Substitutions in a nanobody against a MarR family regulator

The target is a MarR family transcriptional regulator from Bacteroidota, or possibly one domain of it.

Target sequence: MYERKIPVQLECGLHLFMEVMSGKWKIGLIWCIYSGIKRPGALHRHMPKASRRILDSQLKQLLQQGIISKITFNQLPLKVEYELTELGKSLIPVIEVTAQWGETHREVLEPLFLPV

Starting nanobody, numbered sequentially rather than by an antibody scheme: QLQLQESGPGLVKPSETLSLTCTVSGGSVGLLMYASSWIRQPPGKGLEWIGHILSFGITFYNPSLENRVTISVDTSKNQFSLKLSSVTAADTAVYYCARARLLGGRNFLIVYRGQGTLVTVSS

Here is the predicted structure of the unmutated complex.
Amino acid sequence: MYERKIPVQLECGLHLFMEVMSGKWKIGLIWCIYSGIKRPGALHRHMPKASRRILDSQLKQLLQQGIISKITFNQLPLKVEYELTELGKSLIPVIEVTAQWGETHREVLEPLFLPV
Amino acid sequence: QLQLQESGPGLVKPSETLSLTCTVSGGSVGLLMYASSWIRQPPGKGLEWIGHILSFGITFYNPSLENRVTISVDTSKNQFSLKLSSVTAADTAVYYCARARLLGGRNFLIVYRGQGTLVTVSS
């Protein structure tokens, strides 16, 4: 075998997007931070169905991926805020379009997920 | 064409709760990049922002009112509402419901506004 035709790293941008957004709560976290909910405690209060451990894990992933950045204020008690990076801000139009698709098709989609 | 229409009592007694409803037609109340908003204009004064409600139940209230204000959404009726408790004569104003575009970082641009409804607080 003298060449590789389709190596894994040649997958299209959809695969890259899916890897970045892999996490049940990532979209909600990005949206909250965009809206101005920036502190870890406030994020947990706005997303009570998610465990603190899972939210903190997904925040760590967003930091590692360069979607958000962390500001630590040198004070007591220690104050931490998140903000979207430019890469993170570029996701907002994508999230809006996908949310709009869900709203446009709500009558068809919502019954699929409601308890009988 | 998107329209916003306020409804509710035009007269409220002091210490009671002012309750208004905004009915949205020609569009959905639950759009991700938009807030459902309340503003008011007291007689002879400028516009005063009351609050916004966004997707996922996120609310921002004017700090001077936040102890007395609740904004909520009823997506099944395509409506959102204002409750302002413990009213006084100072709460007499024309109340407007509005739609605001979220620009990020708690920045909003009013893009649609209702006609307004006068609420008088009086014995």

All structures and binding outcomes here are computed predictions, not measurements.

What do you think: do glutamate in place of the binder's Gly30 (CDR1) and asparagine in place of Gly104 (CDR3) push predicted affinity up or down? Down. The glycines only graze the target's Glu103 and Tyr34, respectively, and the variant has no reliable pose. Repulsion between the new glutamate and Glu103 is one possible cause.

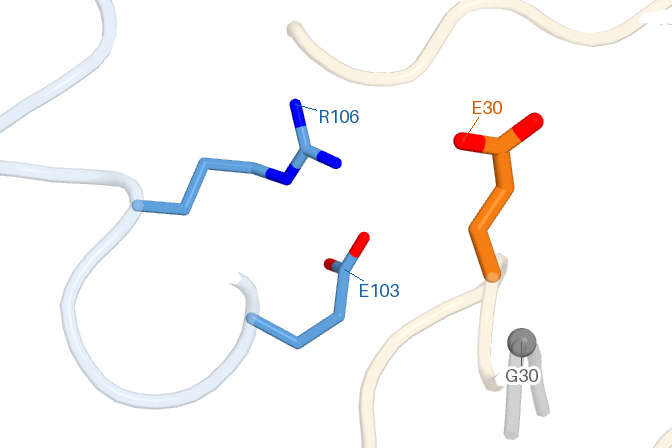
Glutamate in place of Gly30, with the old residue gray, the new one orange, and target Glu103 and Arg106 blue. Throughout, dashed lines are the polar contacts of just the one model drawn; only those that persist from model to model count as bonds in the text.

Do valines in place of Leu32 (CDR1) and Phe56 (CDR2) reduce predicted affinity? Yes, it seems to decrease. Both original residues rest against the target's Trp31, and the leucine also reaches its Ile95 and Ala99. Valine may be too short to cover this nonpolar surface, though the variant cannot be placed with confidence.

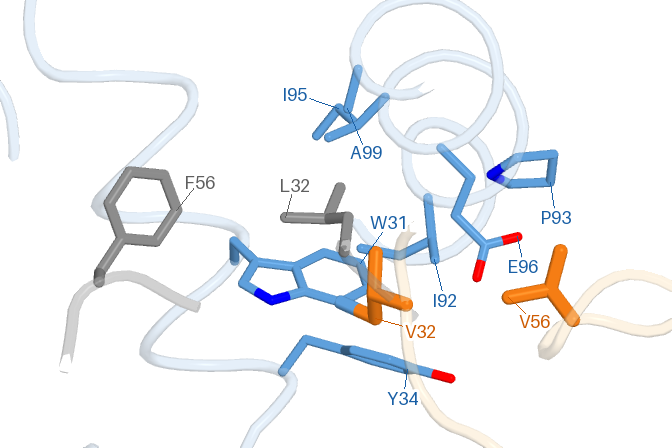
Valines in place of Leu32 and Phe56, with target residues including Trp31, Ile95 and Ala99.

Do serine in place of Gly30 and aspartate in place of Gly105 (CDR3) make the modelled association less stable? No, it becomes far more stable, and this variant replaces the start as the running best. Asp105 keeps the glycine's backbone hydrogen bond to target Tyr34 and adds a salt bridge to target Lys38. Ser30 makes no steady contact, so the charge pair is the likelier explanation, although the trial does not isolate it.

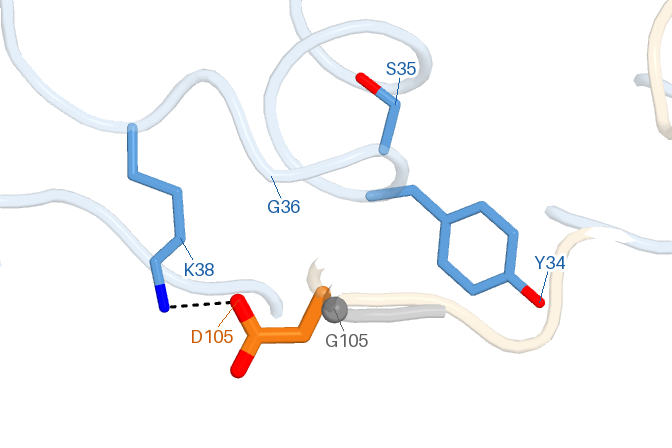
Aspartate in place of Gly105, with target Tyr34, Ser35, Gly36 and Lys38.

Are alanine in place of Ser55 (CDR2) and histidine in place of Leu102 (CDR3) likely to strengthen binding? Yes, the prediction improves, and both are carried forward. Where serine only brushes target Trp31, Ala55 lies against it and hydrogen bonds to it through the backbone. His102 keeps leucine's contacts with target Trp31, Tyr34 and Ser35, while its polar ring adds a hydrogen bond to Ser35. The gain comes despite a lost salt bridge between binder Arg101 and target Glu96.

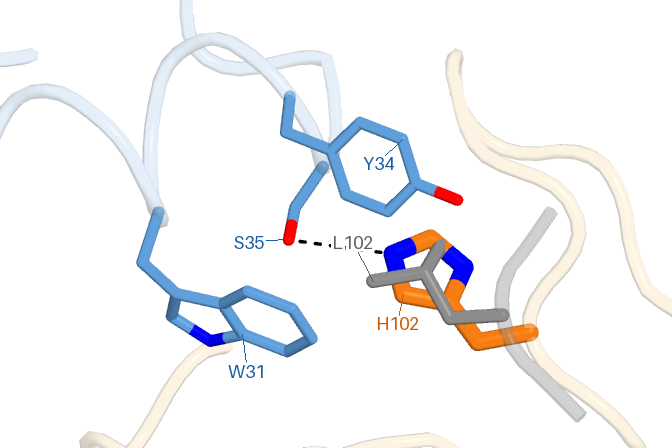
Histidine in place of Leu102, with target Trp31, Tyr34 and Ser35.

True or false: tyrosine in place of Leu54 (CDR2), with isoleucine in place of His102, would outperform the running best. False, predicted binding is far worse, with no dependable pose. Isoleucine cannot supply histidine's hydrogen bond to target Ser35, and tyrosine may crowd a spot where leucine just reaches that serine.

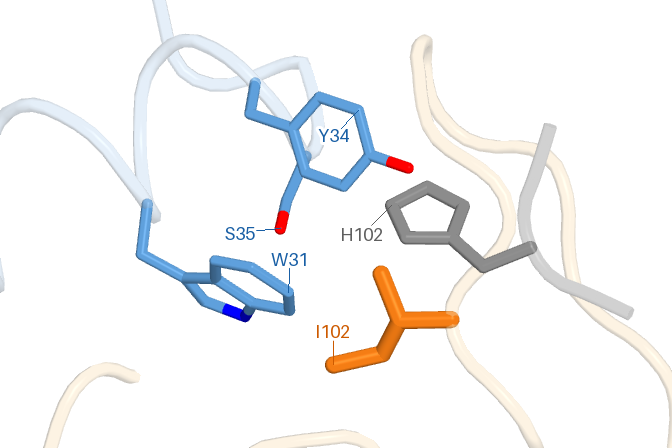
Isoleucine in place of His102, with target Trp31, Tyr34 and Ser35.

Would you expect threonine in place of Ile58 (CDR2) and valine in place of Leu103 (CDR3) to move predicted affinity up or down? Far down, and the pose becomes uncertain. Ile58 nestles against target Cys32, Ile37 and His46, whereas Leu103 hardly meets target Tyr34. The smaller, more polar threonine plausibly fills that first patch poorly.

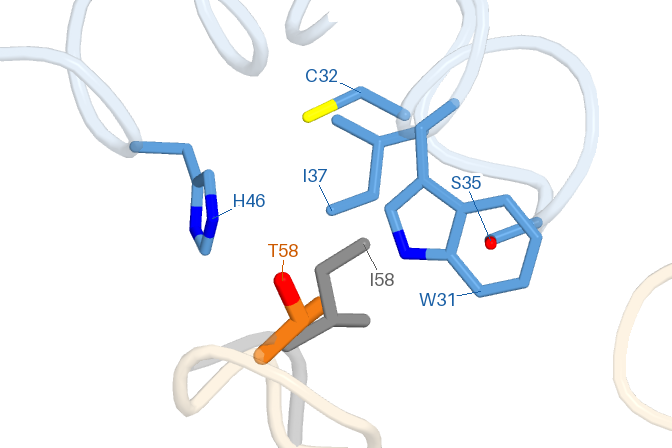
Threonine in place of Ile58, laid onto the earlier design's pose, with target residues including Cys32, Ile37 and His46.

Do isoleucine in place of Leu32 and glutamine in place of Ile58 reduce predicted affinity? Yes, sharply. No trustworthy pose emerges, but both substitutions could disturb nonpolar packing: isoleucine branches closer to the backbone than leucine, and glutamine brings a polar amide toward target Cys32 and Ile37.

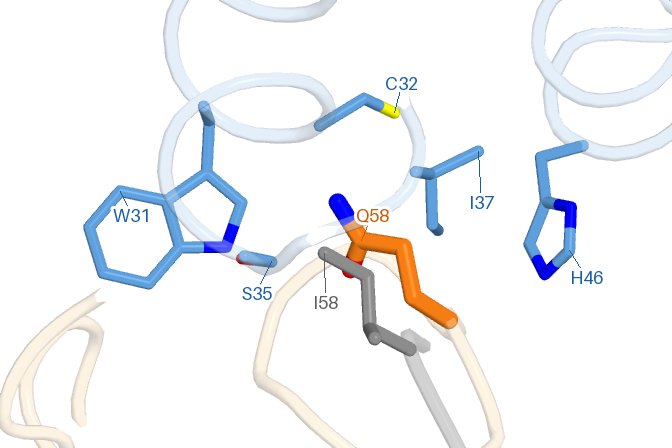
Glutamine in place of Ile58, with target residues including Cys32, Ile37 and His46.

Do phenylalanines in place of Met33 (CDR1) and His102 make the modelled association less stable? Yes, much less. Phe33 retains methionine's contacts with target Trp31, Tyr34, Ile92 and Glu96. Phe102 also keeps its neighbours but loses the hydrogen bond to target Ser35. That loss may matter, as may exchanging a flexible methionine for a rigid ring.

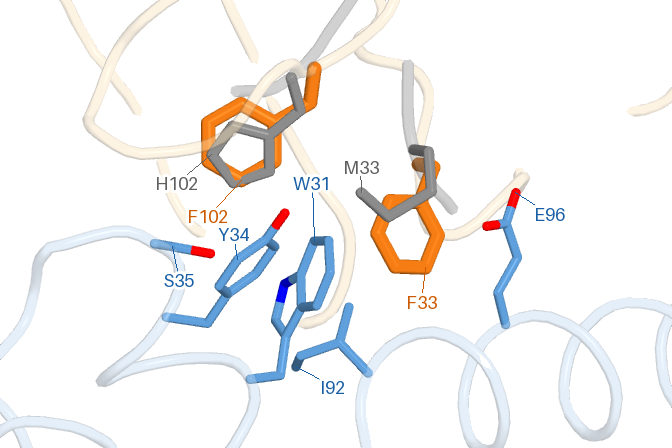
Phenylalanines in place of Met33 and His102, with target Trp31, Tyr34, Ser35, Ile92 and Glu96.

Are isoleucine in place of Leu32 and serine in place of the binder's Arg106 (CDR3) likely to strengthen binding? No, they are predicted to weaken it greatly. Ile32 gains a backbone hydrogen bond to target Trp31 but no longer reaches target Ile95 or Glu96. Serine gives up the arginine's hydrogen bonds to the target backbone at Ser35 and Gly36. Either loss could be responsible.

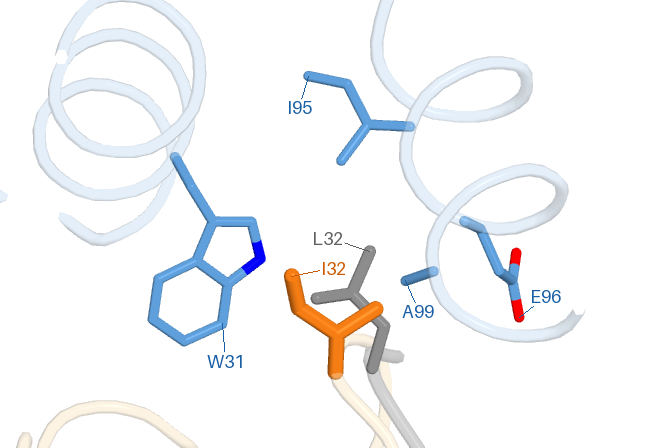
Isoleucine in place of Leu32, with target Trp31, Ile95, Glu96 and Ala99.

True or false: glutamine in place of Leu31 (CDR1), with methionine in place of Gly104, would beat the running best. False, predicted binding falls far short. Binder position 31 skims target Gln100 either way, while Met104 gains packing and a backbone hydrogen bond with target Tyr34. However, binder Phe56 loses its packing against target Cys32, His46 and Met47, suggesting that bulk in one loop unsettles another.

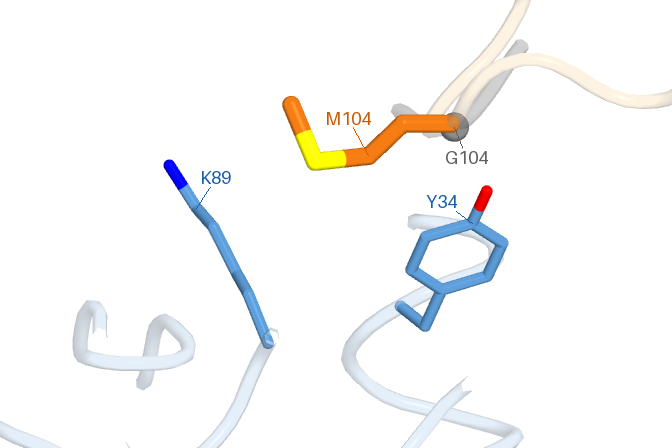
Methionine in place of Gly104, with target Tyr34 and Lys89.

Which way would you say lysine in place of Ser30 and tyrosine in place of Gly104 push predicted affinity? Down, by a lot. Tyr104 finds new contacts, including hydrogen bonds to target Glu83 and Leu84. But Lys30 trades serine's contact with target Glu103 for a position near the target's Arg106, where like charges probably repel. Binder Ala55 and Phe56 also lose contacts.

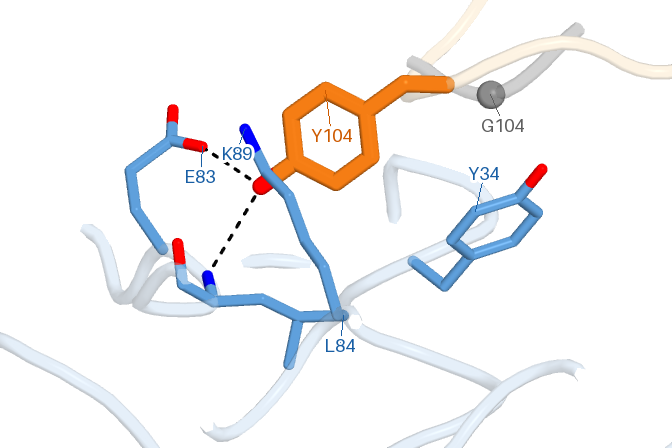
Tyrosine in place of Gly104, with target Tyr34, Glu83, Leu84 and Lys89.

Do aspartates in place of Phe56 and Gly57, both in CDR2, reduce predicted affinity? Yes, greatly. Phe56 lies against target Gly28, Trp31, Cys32, His46 and Met47, whereas Asp56 retains only the backbone hydrogen bond to His46. Binder position 57 scarcely touches the target either way, so the missing aromatic ring is the likelier cause.

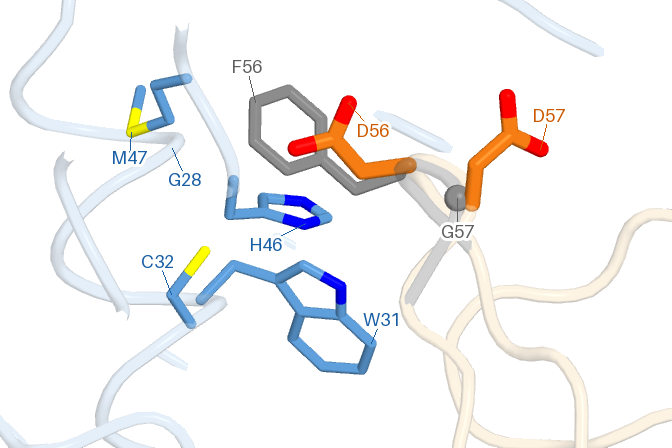
Aspartates in place of Phe56 and Gly57, with target Gly28, Trp31, Cys32, His46 and Met47.

Do arginine in place of Ser30 and phenylalanine in place of Ala55 destabilize the modelled association? Yes, severely. Arg30 keeps contact with target Glu103 but puts positive charge beside the target's Arg106. Phe55 still meets target Trp31 yet loses the backbone hydrogen bond, and neighbouring Phe56 sheds contacts, perhaps through crowding.

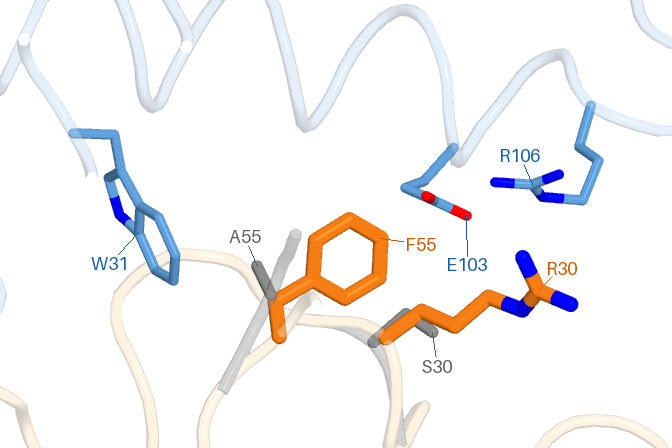
Arginine in place of Ser30 and phenylalanine in place of Ala55, with target Trp31, Glu103 and Arg106.

Are aspartate in place of Gly57 and histidine in place of Phe60 (CDR2) likely to strengthen binding? Yes, according to the prediction, and both join the running best. His60 exchanges phenylalanine's contact with target Ile37 for a hydrogen bond to the backbone of target Ser35, which binder Ile58 now also touches. Asp57 stays at the fringe, near target His46. Its acceptance here further suggests that losing Phe56 is what harms the double aspartate variant.

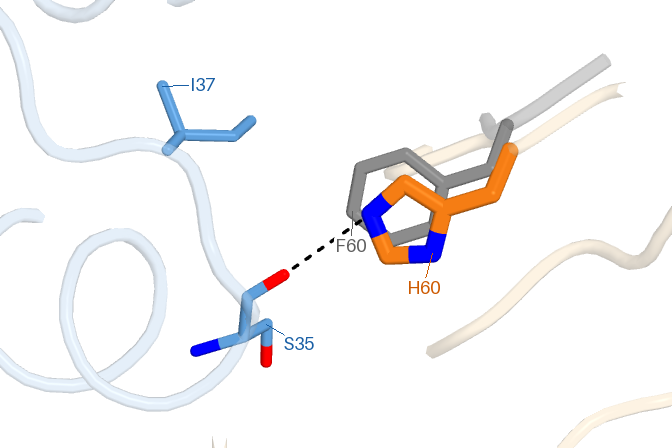
Histidine in place of Phe60, with target Ser35 and Ile37.

True or false: phenylalanine in place of His60, with glycine in place of Asp105, would outperform the running best. False, restoring these starting residues makes predicted binding far worse. The salt bridge to target Lys38 disappears, as do the hydrogen bonds from binder positions 60 and 102 to target Ser35. The backbone bond to target Tyr34 survives but apparently cannot compensate.

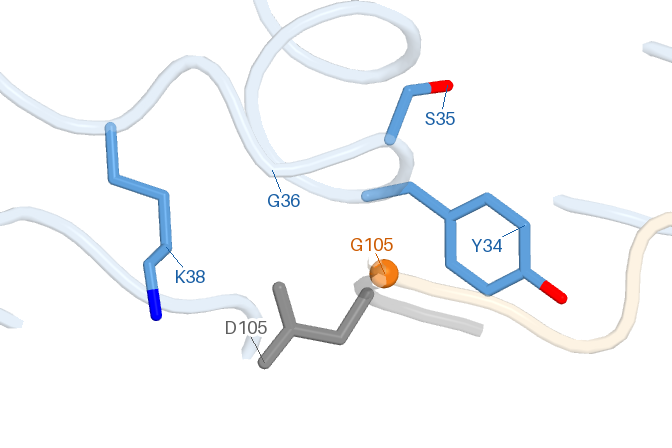
Glycine in place of Asp105, with target Tyr34, Ser35, Gly36 and Lys38.

In your view, do isoleucine in place of His102 and methionine in place of Asp105 send predicted affinity up or down? Steeply down. There is no credible pose to inspect, but these nonpolar side chains can form neither the hydrogen bond to target Ser35 nor the salt bridge to target Lys38, which may explain the drop.

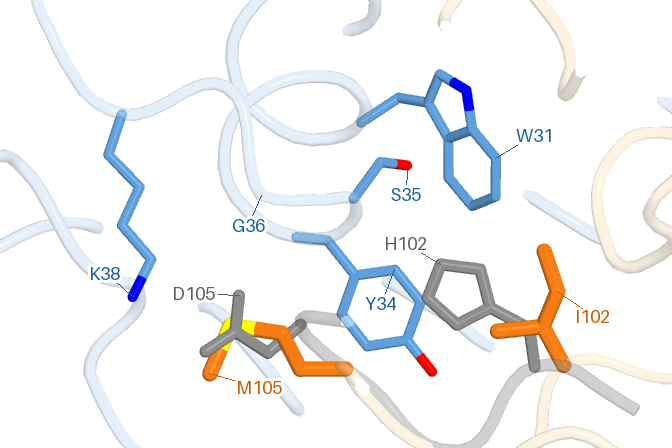
Isoleucine in place of His102 and methionine in place of Asp105, with target residues including Ser35 and Lys38.

Do methionine in place of Ile58 and phenylalanine in place of Gly104 reduce predicted affinity? Yes, by a wide margin, and the binder's placement is unresolved. Methionine may fit target Cys32 and Ile37 less snugly than branched isoleucine, or CDR3 may need glycine's small size and flexibility.

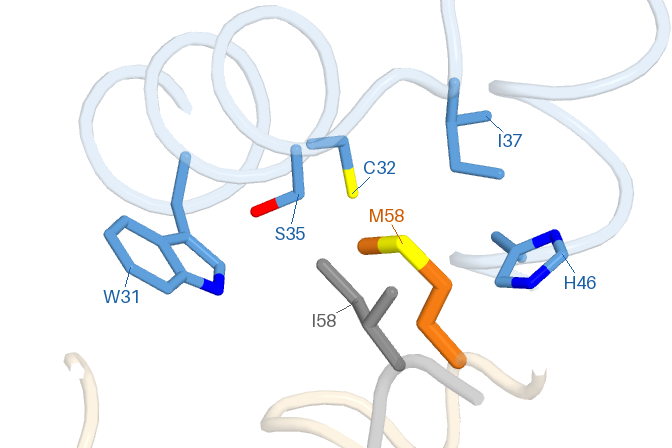
Methionine in place of Ile58, with target residues including Cys32, Ile37 and His46.

The best design overall carries Ser30, Ala55, Asp57, His60, His102 and Asp105. It has a confidently modelled interface and is predicted to bind far better than the start.

Final sequence: QLQLQESGPGLVKPSETLSLTCTVSGGSVSLLMYASSWIRQPPGKGLEWIGHILAFDITHYNPSLENRVTISVDTSKNQFSLKLSSVTAADTAVYYCARARHLGDRNFLIVYRGQGTLVTVSS

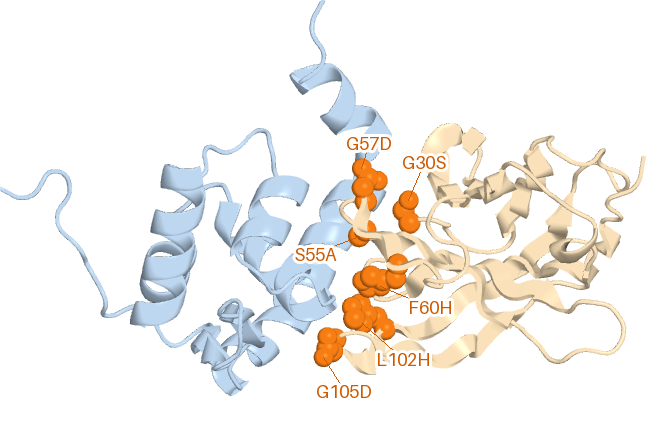
The final complex, with the target pale blue, the binder pale orange, and side chains that differ from the start as orange spheres.

The predictions favor a binder that covers the target's Trp31 and its surroundings with well-fitted nonpolar side chains: leucine at 32, methionine at 33, a small alanine at 55, an aromatic ring at 56 and isoleucine at 58. Beside that core, they favor histidines at 60 and 102 to hydrogen bond with target Ser35, aspartate at 105 to pair with target Lys38, and the binder's Arg106 to engage the target backbone. Because the substitutions come in pairs, each of these preferences is an inference.

The predictions argue against charge at binder position 30, replacing Gly104, and shrinking the core side chains or making them polar. Added contacts are not enough on their own: the salt bridge from binder Arg101 to target Glu96 returns in several much poorer variants. The favored designs add polar partners while keeping the packing around the target's Trp31 intact.